The target is a VanZ-like domain-containing protein from Verrucomicrobiota, possibly one domain of a longer chain. The site is a largely hydrophobic helical surface with flanking loops and several polar or charged residues. The binder has 63 residues, folded as two helices joined by a loop.

Target sequence: MGKISVMRVKWKIALGLYCVAVLYLSSLPAKELPDQTAMVPDKVLHMIEYALMGILAWGAFGIGGGRFPWGLLVFCVCFGIGDECLQDWLDQARDPDVWDAAADAAGAFIGLLLSMVFWKR

Starting binder: SDIKLIPKIFKILPKAIELFKKLKEYGKKNGLSADTVHTIAQIYLAIQTIKAVEEVEKEDENQ

Folding the sequences together gives this model.
């Protein structure tokens, strides 16, 4: 019981430090750049980013038993909204975009689902 | 072993900042948005963080 909980502390630390570091990176100035990238779909990148976050969240808090971790999905989605609000608040050439939040949610769902299937906890 | 993880993660952040700065310069020349540059740097950070935890877990299993 206690040893299993201690093993997950590393993933909890990693998730926490990752979240703080993401917000720090989001605060770095980039407003001289264009609003849109012509060559790369932003939504795919958001999906990749939040799939990886879902993997970290599953590592930290995932519980086996075949139930999808809806609480972790909500956490990832709320974090994504918070990060978008931070960038908007800091005037980082970012318009609020519900489709970024949708991409974050889709990515986190995929990352959590894959983790649940392939990474037994 | 948690002691080993924290320094590894603190070493990752400066590398992610360095990548961000390089991507920002690249984006000025090639039309990458702020969102794209931030997101790519954050993907790098996520990948390296997952790798760092996996390394520490593997080291602990071998002790």
């Amino acid at each position: 019981m206690g040893k299993i909980s201690v093993m997950r502390v590393k993933w909890k630390i990693a998730l926490g430090l990752y979240c703080v570091a993401v917000l720090y990176l989001s605060s770095l100035p980039a407003k001289e750049l264009p609003d849109q990238t012509a060559m790369v779909p932003d939504k795919v990148l958001h999906m990749i980013e939040y799939a990886l976050m879902g993997i970290l969240a599953w590592g930290a808090f995932g519980i086996g038993g075949g139930r999808f971790p809806w609480g972790l999905l909500v956490f990832c989605v709320c974090f994504g909204i918070g990060d978008e609000c931070l960038q908007d608040w800091l005037d980082q050439a970012r318009d609020p975009d519900v489709w970024d939040a949708a991409a974050d949610a889709a990515g986190a769902f995929i990352g959590l689902l894959l983790s649940m299937v392939f990474w037994k906890r | 072993s948690d002691i080993k993880l924290i320094p590894k993660i603190f070493k990752i952040l400066p590398k992610a900042i360095e990548l961000f700065k390089k991507l920002k310069e690249y984006g000025k020349k090639n039309g990458l948005s702020a969102d794209t540059v931030h997101t790519i740097a954050q993907i790098y950070l996520a990948i390296q963080t997952i790798k760092a935890v996996e390394e520490v877990e593997k080291e602990d299993e071998n002790q």

All structures and binding effects here are computed, and none is measured. Each variant mutates the incumbent, the best binder so far, and is compared with it.

In the starting binder, helix 1 residue K28 forms a salt bridge with target E32. On helix 2, I40 rests on target L45, and I50 on target L52, I55 and L56. What happens to binding in the K28S/I40Q/I50L variant?

Result: It likely stays put, and the incumbent remains. The salt bridge goes, Q40 only grazes target L45, and L50 trades target I55 for W11. These changes may be individually small, or may cancel.

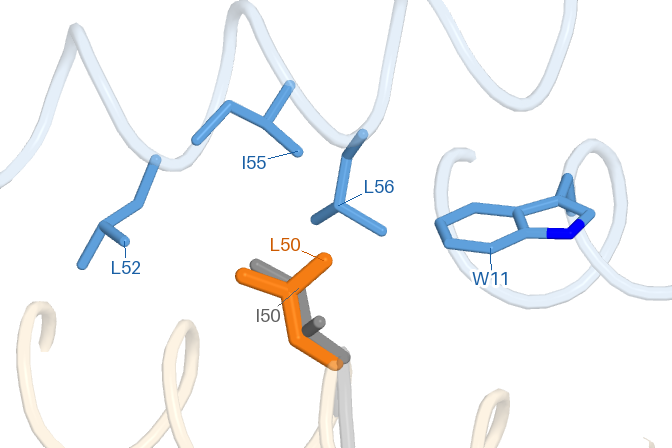
I50L is shown with target W11, L52, I55 and L56, with the old side chain gray, the new one orange and target residues blue. Throughout, dashed lines are the polar contacts of just the one model drawn; the text counts only contacts that most of the models share.

Binder L32, in the loop, just brushes target L33, P34 and T37. Would L32I make binding stronger?

Result: No, predicted binding is about the same, so leucine stays. I32 settles against target T37, apparently too small a gain to matter.

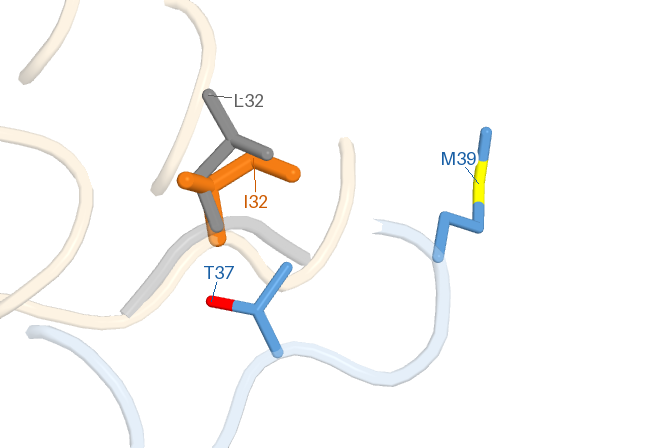
L32I is shown with target T37 and M39.

Next in the loop, binder S33 lies against target Q36 and T37 and hydrogen-bonds to the latter. Can you tell whether S33E improves affinity?

Result: Predicted affinity is steady, and serine stays. E33 adds contact with target D35 but loses the hydrogen bonds to T37 and nears the like charge of target D42. The extra contact may offset those costs.

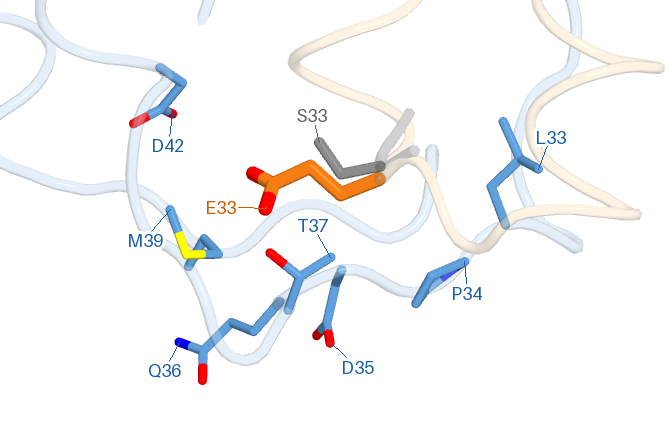
S33E is shown with target D35, Q36, T37, D42 and their neighbors.

On helix 1, binder D2 pairs with target K10 and A16 touches target L25, while I40 sits on target L45. What is the expected effect of D2L/A16V/I40L?

Result: It is expected to diminish binding and is dropped. L2 lies against target V9, K10 and I13, and the other two keep their partners. The lost salt bridge could be responsible, but helix 1 also sheds several hydrophobic contacts.

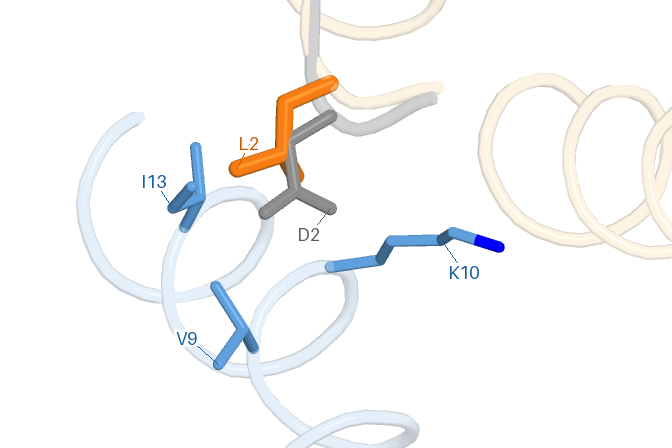
D2L is shown with target V9, K10 and I13.

Binder S1 grazes target K10, and A16 meets target L25. Early in helix 2, D35 hydrogen-bonds to target H46 and forms a salt bridge with R94, close to the acidic D42 and D100. How does binding change with S1Q/A16Y/D35Q?

Result: It likely falls sharply, so the incumbent stands. Q1 has no lasting contact, and Q35 bonds to target H46 and D100 but loses R94. Y16 still touches target L25, while binder L13 and I17 lose contacts. Crowding by tyrosine and the missing charge pair are both plausible causes.

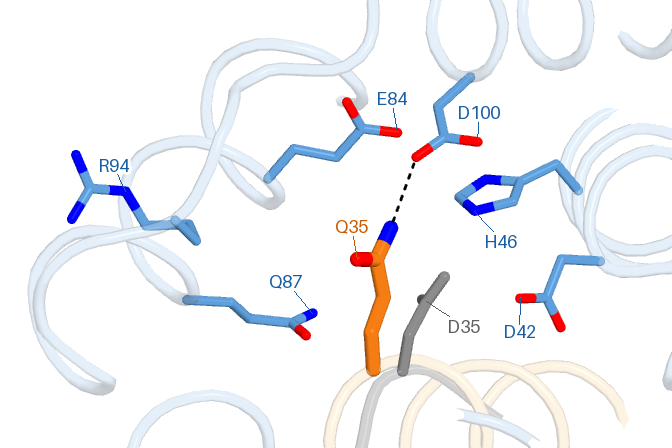
D35Q is shown with target D42, H46, E84, Q87, R94 and D100.

Binder H38, on helix 2, touches target S26 and hydrogen-bonds to the backbone of L25 and L28. If the binder carried H38F, would it bind more tightly?

Result: No, modelled binding barely moves, and histidine stays. F38 nestles among target L25, S26, A30 and Q87, and this packing seems to compensate for the hydrogen bonds it cannot make.

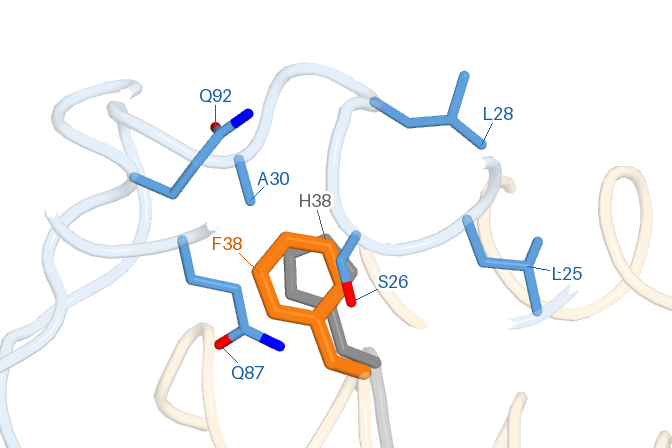
H38F is shown with target L25, S26, L28, A30, Q87 and Q92.

Farther along helix 2, binder T49 rests on target A14. Does T49I improve affinity?

Result: Yes, predicted affinity improves, and this variant becomes the incumbent. I49 keeps target A14 and also reaches Y18. Replacing a hydroxyl with a larger hydrocarbon group probably fills this nonpolar patch better.

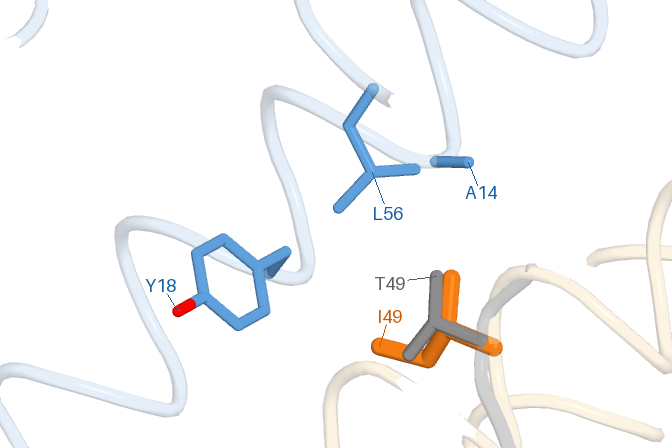
T49I is shown with target A14, Y18 and L56.

Binder K28 still makes its salt bridge to target E32. What should we expect from K28L?

Result: No clear effect on binding is expected, so lysine stays. L28 leans on target E32 and L33. Together with the earlier serine variant, this suggests the charge pair is dispensable.

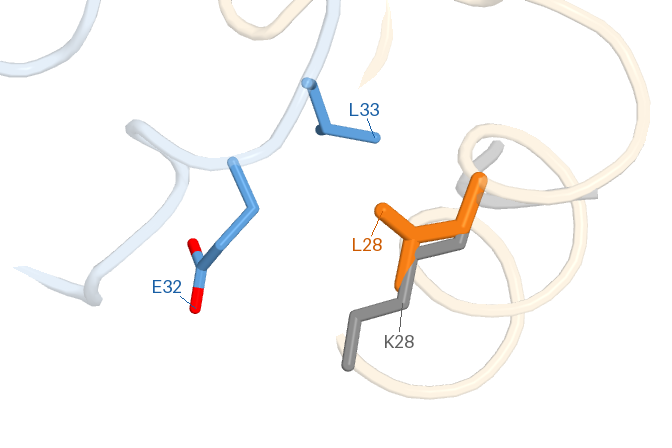
K28L is shown with target E32 and L33.

Binder F20, on helix 1, covers target L28 and A30. On helix 2, Q42 hydrogen-bonds to target S26 and the V22 backbone, and L45 sits among target Y18, A21, V22 and L25. What happens with F20D/Q42M/L45M?

Result: Binding likely goes down, and the variant is set aside. D20 hardly reaches the target, M42 loses both hydrogen bonds while its backbone gains one to target Y18, and M45 keeps the same partners. Placing a charge beside target leucines may be costly, though no mutation is tested alone.

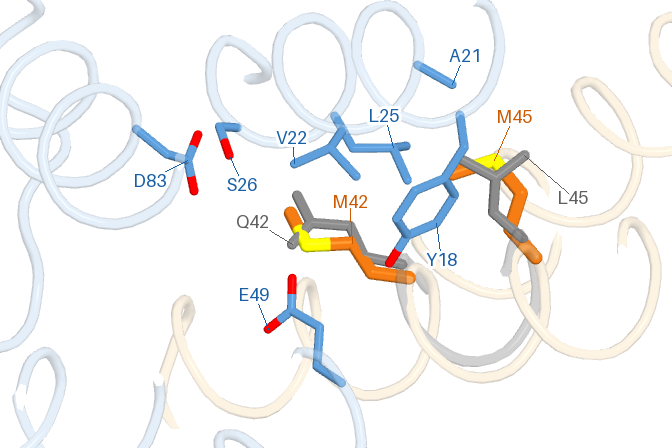
Q42M and L45M are shown with target Y18, A21, V22, L25, S26, E49 and D83.

Near the start of helix 1, binder L5 lies against target K10 and I13. Would L5G strengthen binding?

Result: No, it is predicted to weaken greatly, so leucine stays. G5 makes no stable contact, and the salt bridge from binder D2 to target K10 disappears too. Glycine removes a hydrophobic anchor and probably loosens the helix as well.

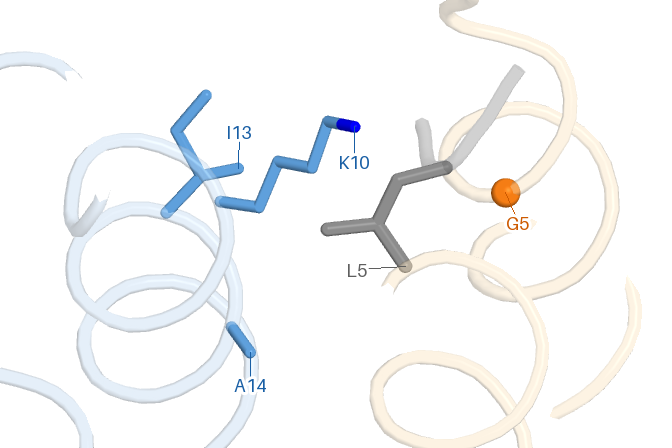
L5G is shown with target K10, I13 and A14.

Binder K21 on helix 1 and E54 on helix 2 have no steady partners in the incumbent. Q42 bonds to target V22 and S26 and touches L25 and E49. Is affinity improved by K21Y/Q42H/E54L?

Result: Yes, computed affinity rises, and all three mutations carry forward. H42 preserves glutamine's hydrogen bonds and adds one to target E49. L54 meets target W11, and Y21 skims target L28 and P29. The added bond and the leucine against an aromatic ring could both help, but their shares cannot be separated.

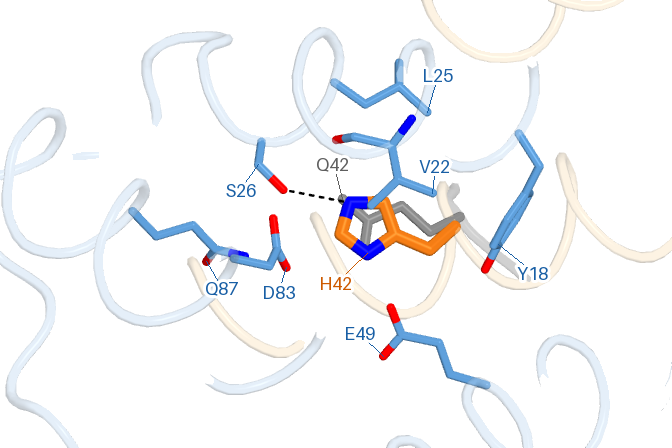
Q42H is shown with target V22, L25, S26, E49 and their neighbors.

Binder K24, on helix 1, bonds to the backbone of target P29, pairs with E32 and touches L33. What effect on binding do you expect from K24P?

Result: It is expected to diminish binding and is not kept. P24 retains only target L33. Proline can make neither of lysine's polar contacts and may also distort the helix.

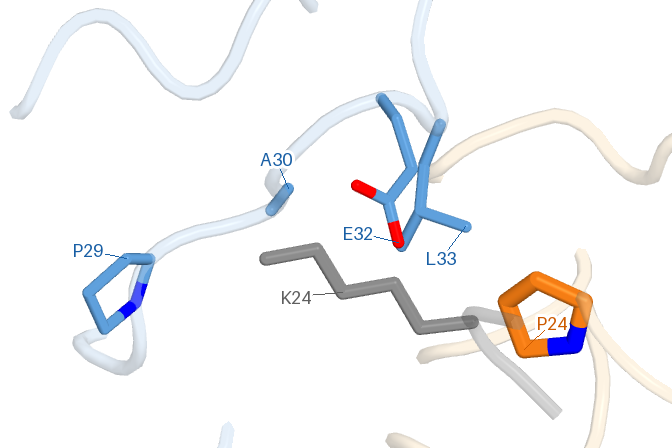
K24P is shown with target P29, A30, E32 and L33.

Binder D2 touches target V9 and pairs with K10. I6, also on helix 1, grazes target I13 and L17, and L32 skims the target loop around T37. Where does binding go with D2I/I6M/L32M?

Result: It likely goes down, leaving the incumbent in place. I2 contacts target V9 and I13, M6 reaches target L17, and M32 remains peripheral. As with D2L, the salt bridge is gone and binder L5 and L13 lose contacts, which hints that aspartate helps seat helix 1.

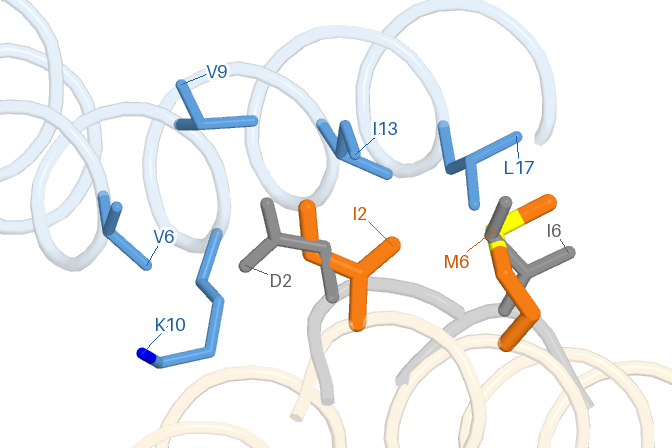
D2I and I6M are shown with target V6, V9, K10, I13 and L17.

Late in helix 2, binder V53 rests on target W11. Would the binder hold more tightly with V53T?

Result: Yes, binding is predicted to strengthen, and this is the new incumbent. T53 touches target K10, W11 and A14, while binder D2 and L5 gain contacts nearby. Threonine is about the size of valine and shows no new hydrogen bond, so a subtle improvement in fit is the likeliest explanation.

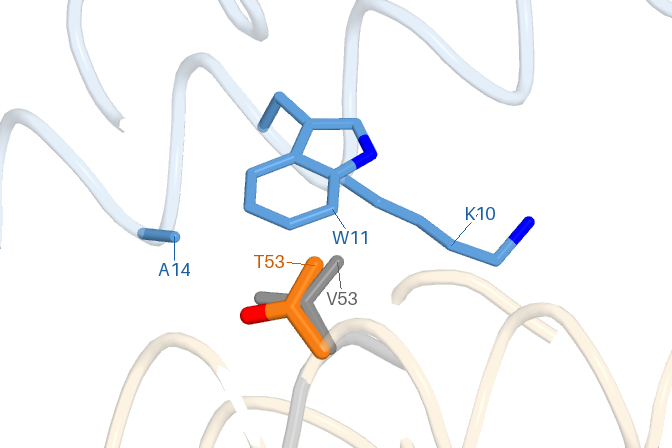
V53T is shown with target K10, W11 and A14.

Binder L32 still only brushes target L33, P34 and T37. Does L32I improve affinity in this incumbent?

Result: No, predicted affinity holds steady, and leucine remains. I32 again rests on target T37, suggesting that this position cares little which of the two it carries.

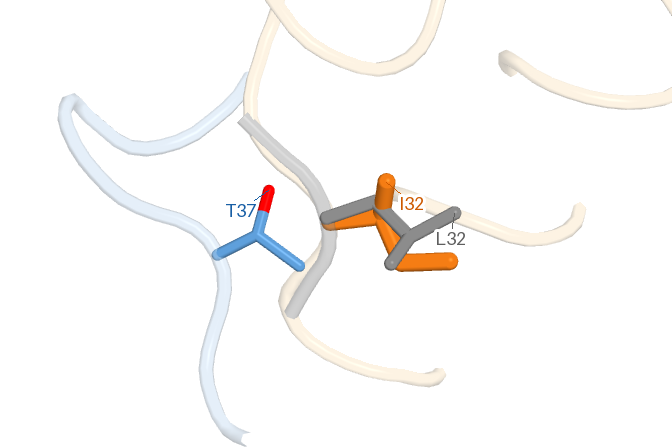
L32I is shown with target T37.

Binder D35 engages target H46 and R94 despite the nearby acids D42 and D100. What is the expected effect of reversing its charge with D35R?

Result: Binding is expected to diminish, so aspartate stays. R35 forms salt bridges with target E84, D88 and D100, but loses H46 and faces the like charge of R94. Since D35Q also gave up the R94 pairing, that specific match may matter more than the surrounding acidity.

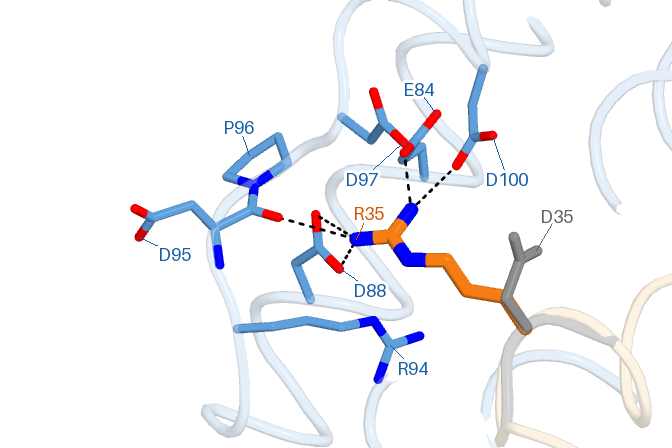
D35R is shown with target E84, D88, R94, D100 and their neighbors.

Binder L32 lightly touches the target loop. A34, at the start of helix 2, meets target A30 and L33 and makes a backbone bond to P34. At the far end, E57 hydrogen-bonds to target W11. What happens to binding with L32V/A34I/E57Q?

Result: It likely goes down, and the variant is dropped. All three keep their partners, and Q57 adds target M7, so their own contacts do not explain the decline. Helix 1 does lose contacts with target L25 and E32, possibly through a shift in position.

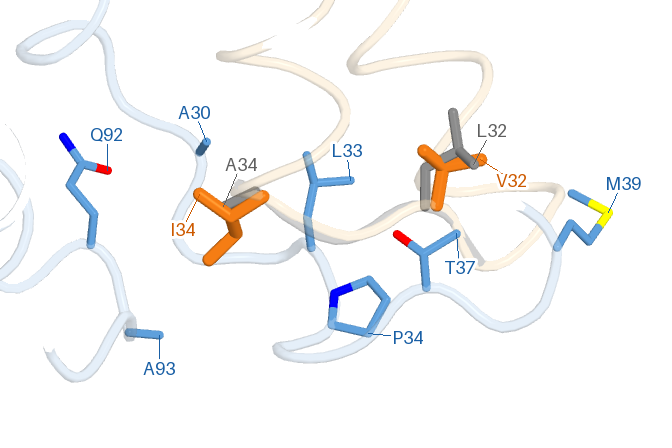
A34I and L32V are shown with target A30, L33, P34, T37 and their neighbors.

The best design overall carries K21Y/Q42H/T49I/V53T/E54L. It is predicted to bind far better than the starting binder, and its interface is modelled with confidence.

Final binder: SDIKLIPKIFKILPKAIELFYKLKEYGKKNGLSADTVHTIAHIYLAIQIIKATLEVEKEDENQ

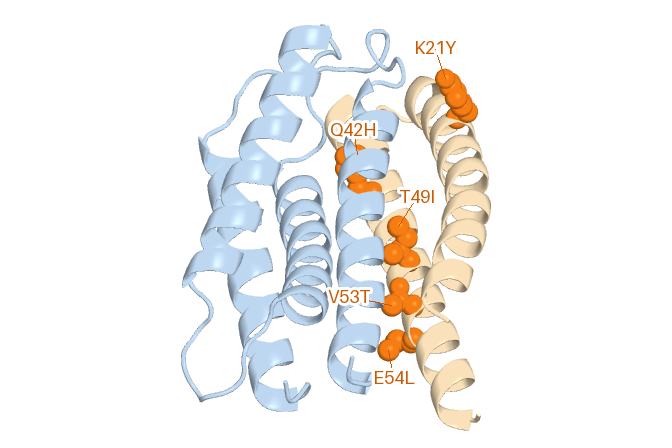
The final complex is shown with the target pale blue, the binder pale orange and side chains that differ from the start as orange spheres.

For this target, the predictions favor hydrophobic packing along both binder helices, supported by a few well-placed polar groups. Helix 1 wants leucine at 5 against target K10, I13 and A14, with I9, L13, I17 and F20 continuing the nonpolar stripe. On helix 2, L45, I49 and I50 cover the patch around target Y18 and L52. Isoleucine at 49 and threonine at 53 each help on their own, while H42, L54 and Y21 are supported only as a group.

The favored polar contacts are binder D35 with target H46 and R94, binder K24 with target P29 and E32, and, less certainly, binder D2 with target K10. Positions 28, 32, 33 and 38 tolerate the single mutations tried. The predictions argue against glycine at 5, proline at 24 and arginine at 35. They also advise caution with nonpolar residues at 2, larger ones at 16 and an acid at 20, although these were tested only alongside other mutations.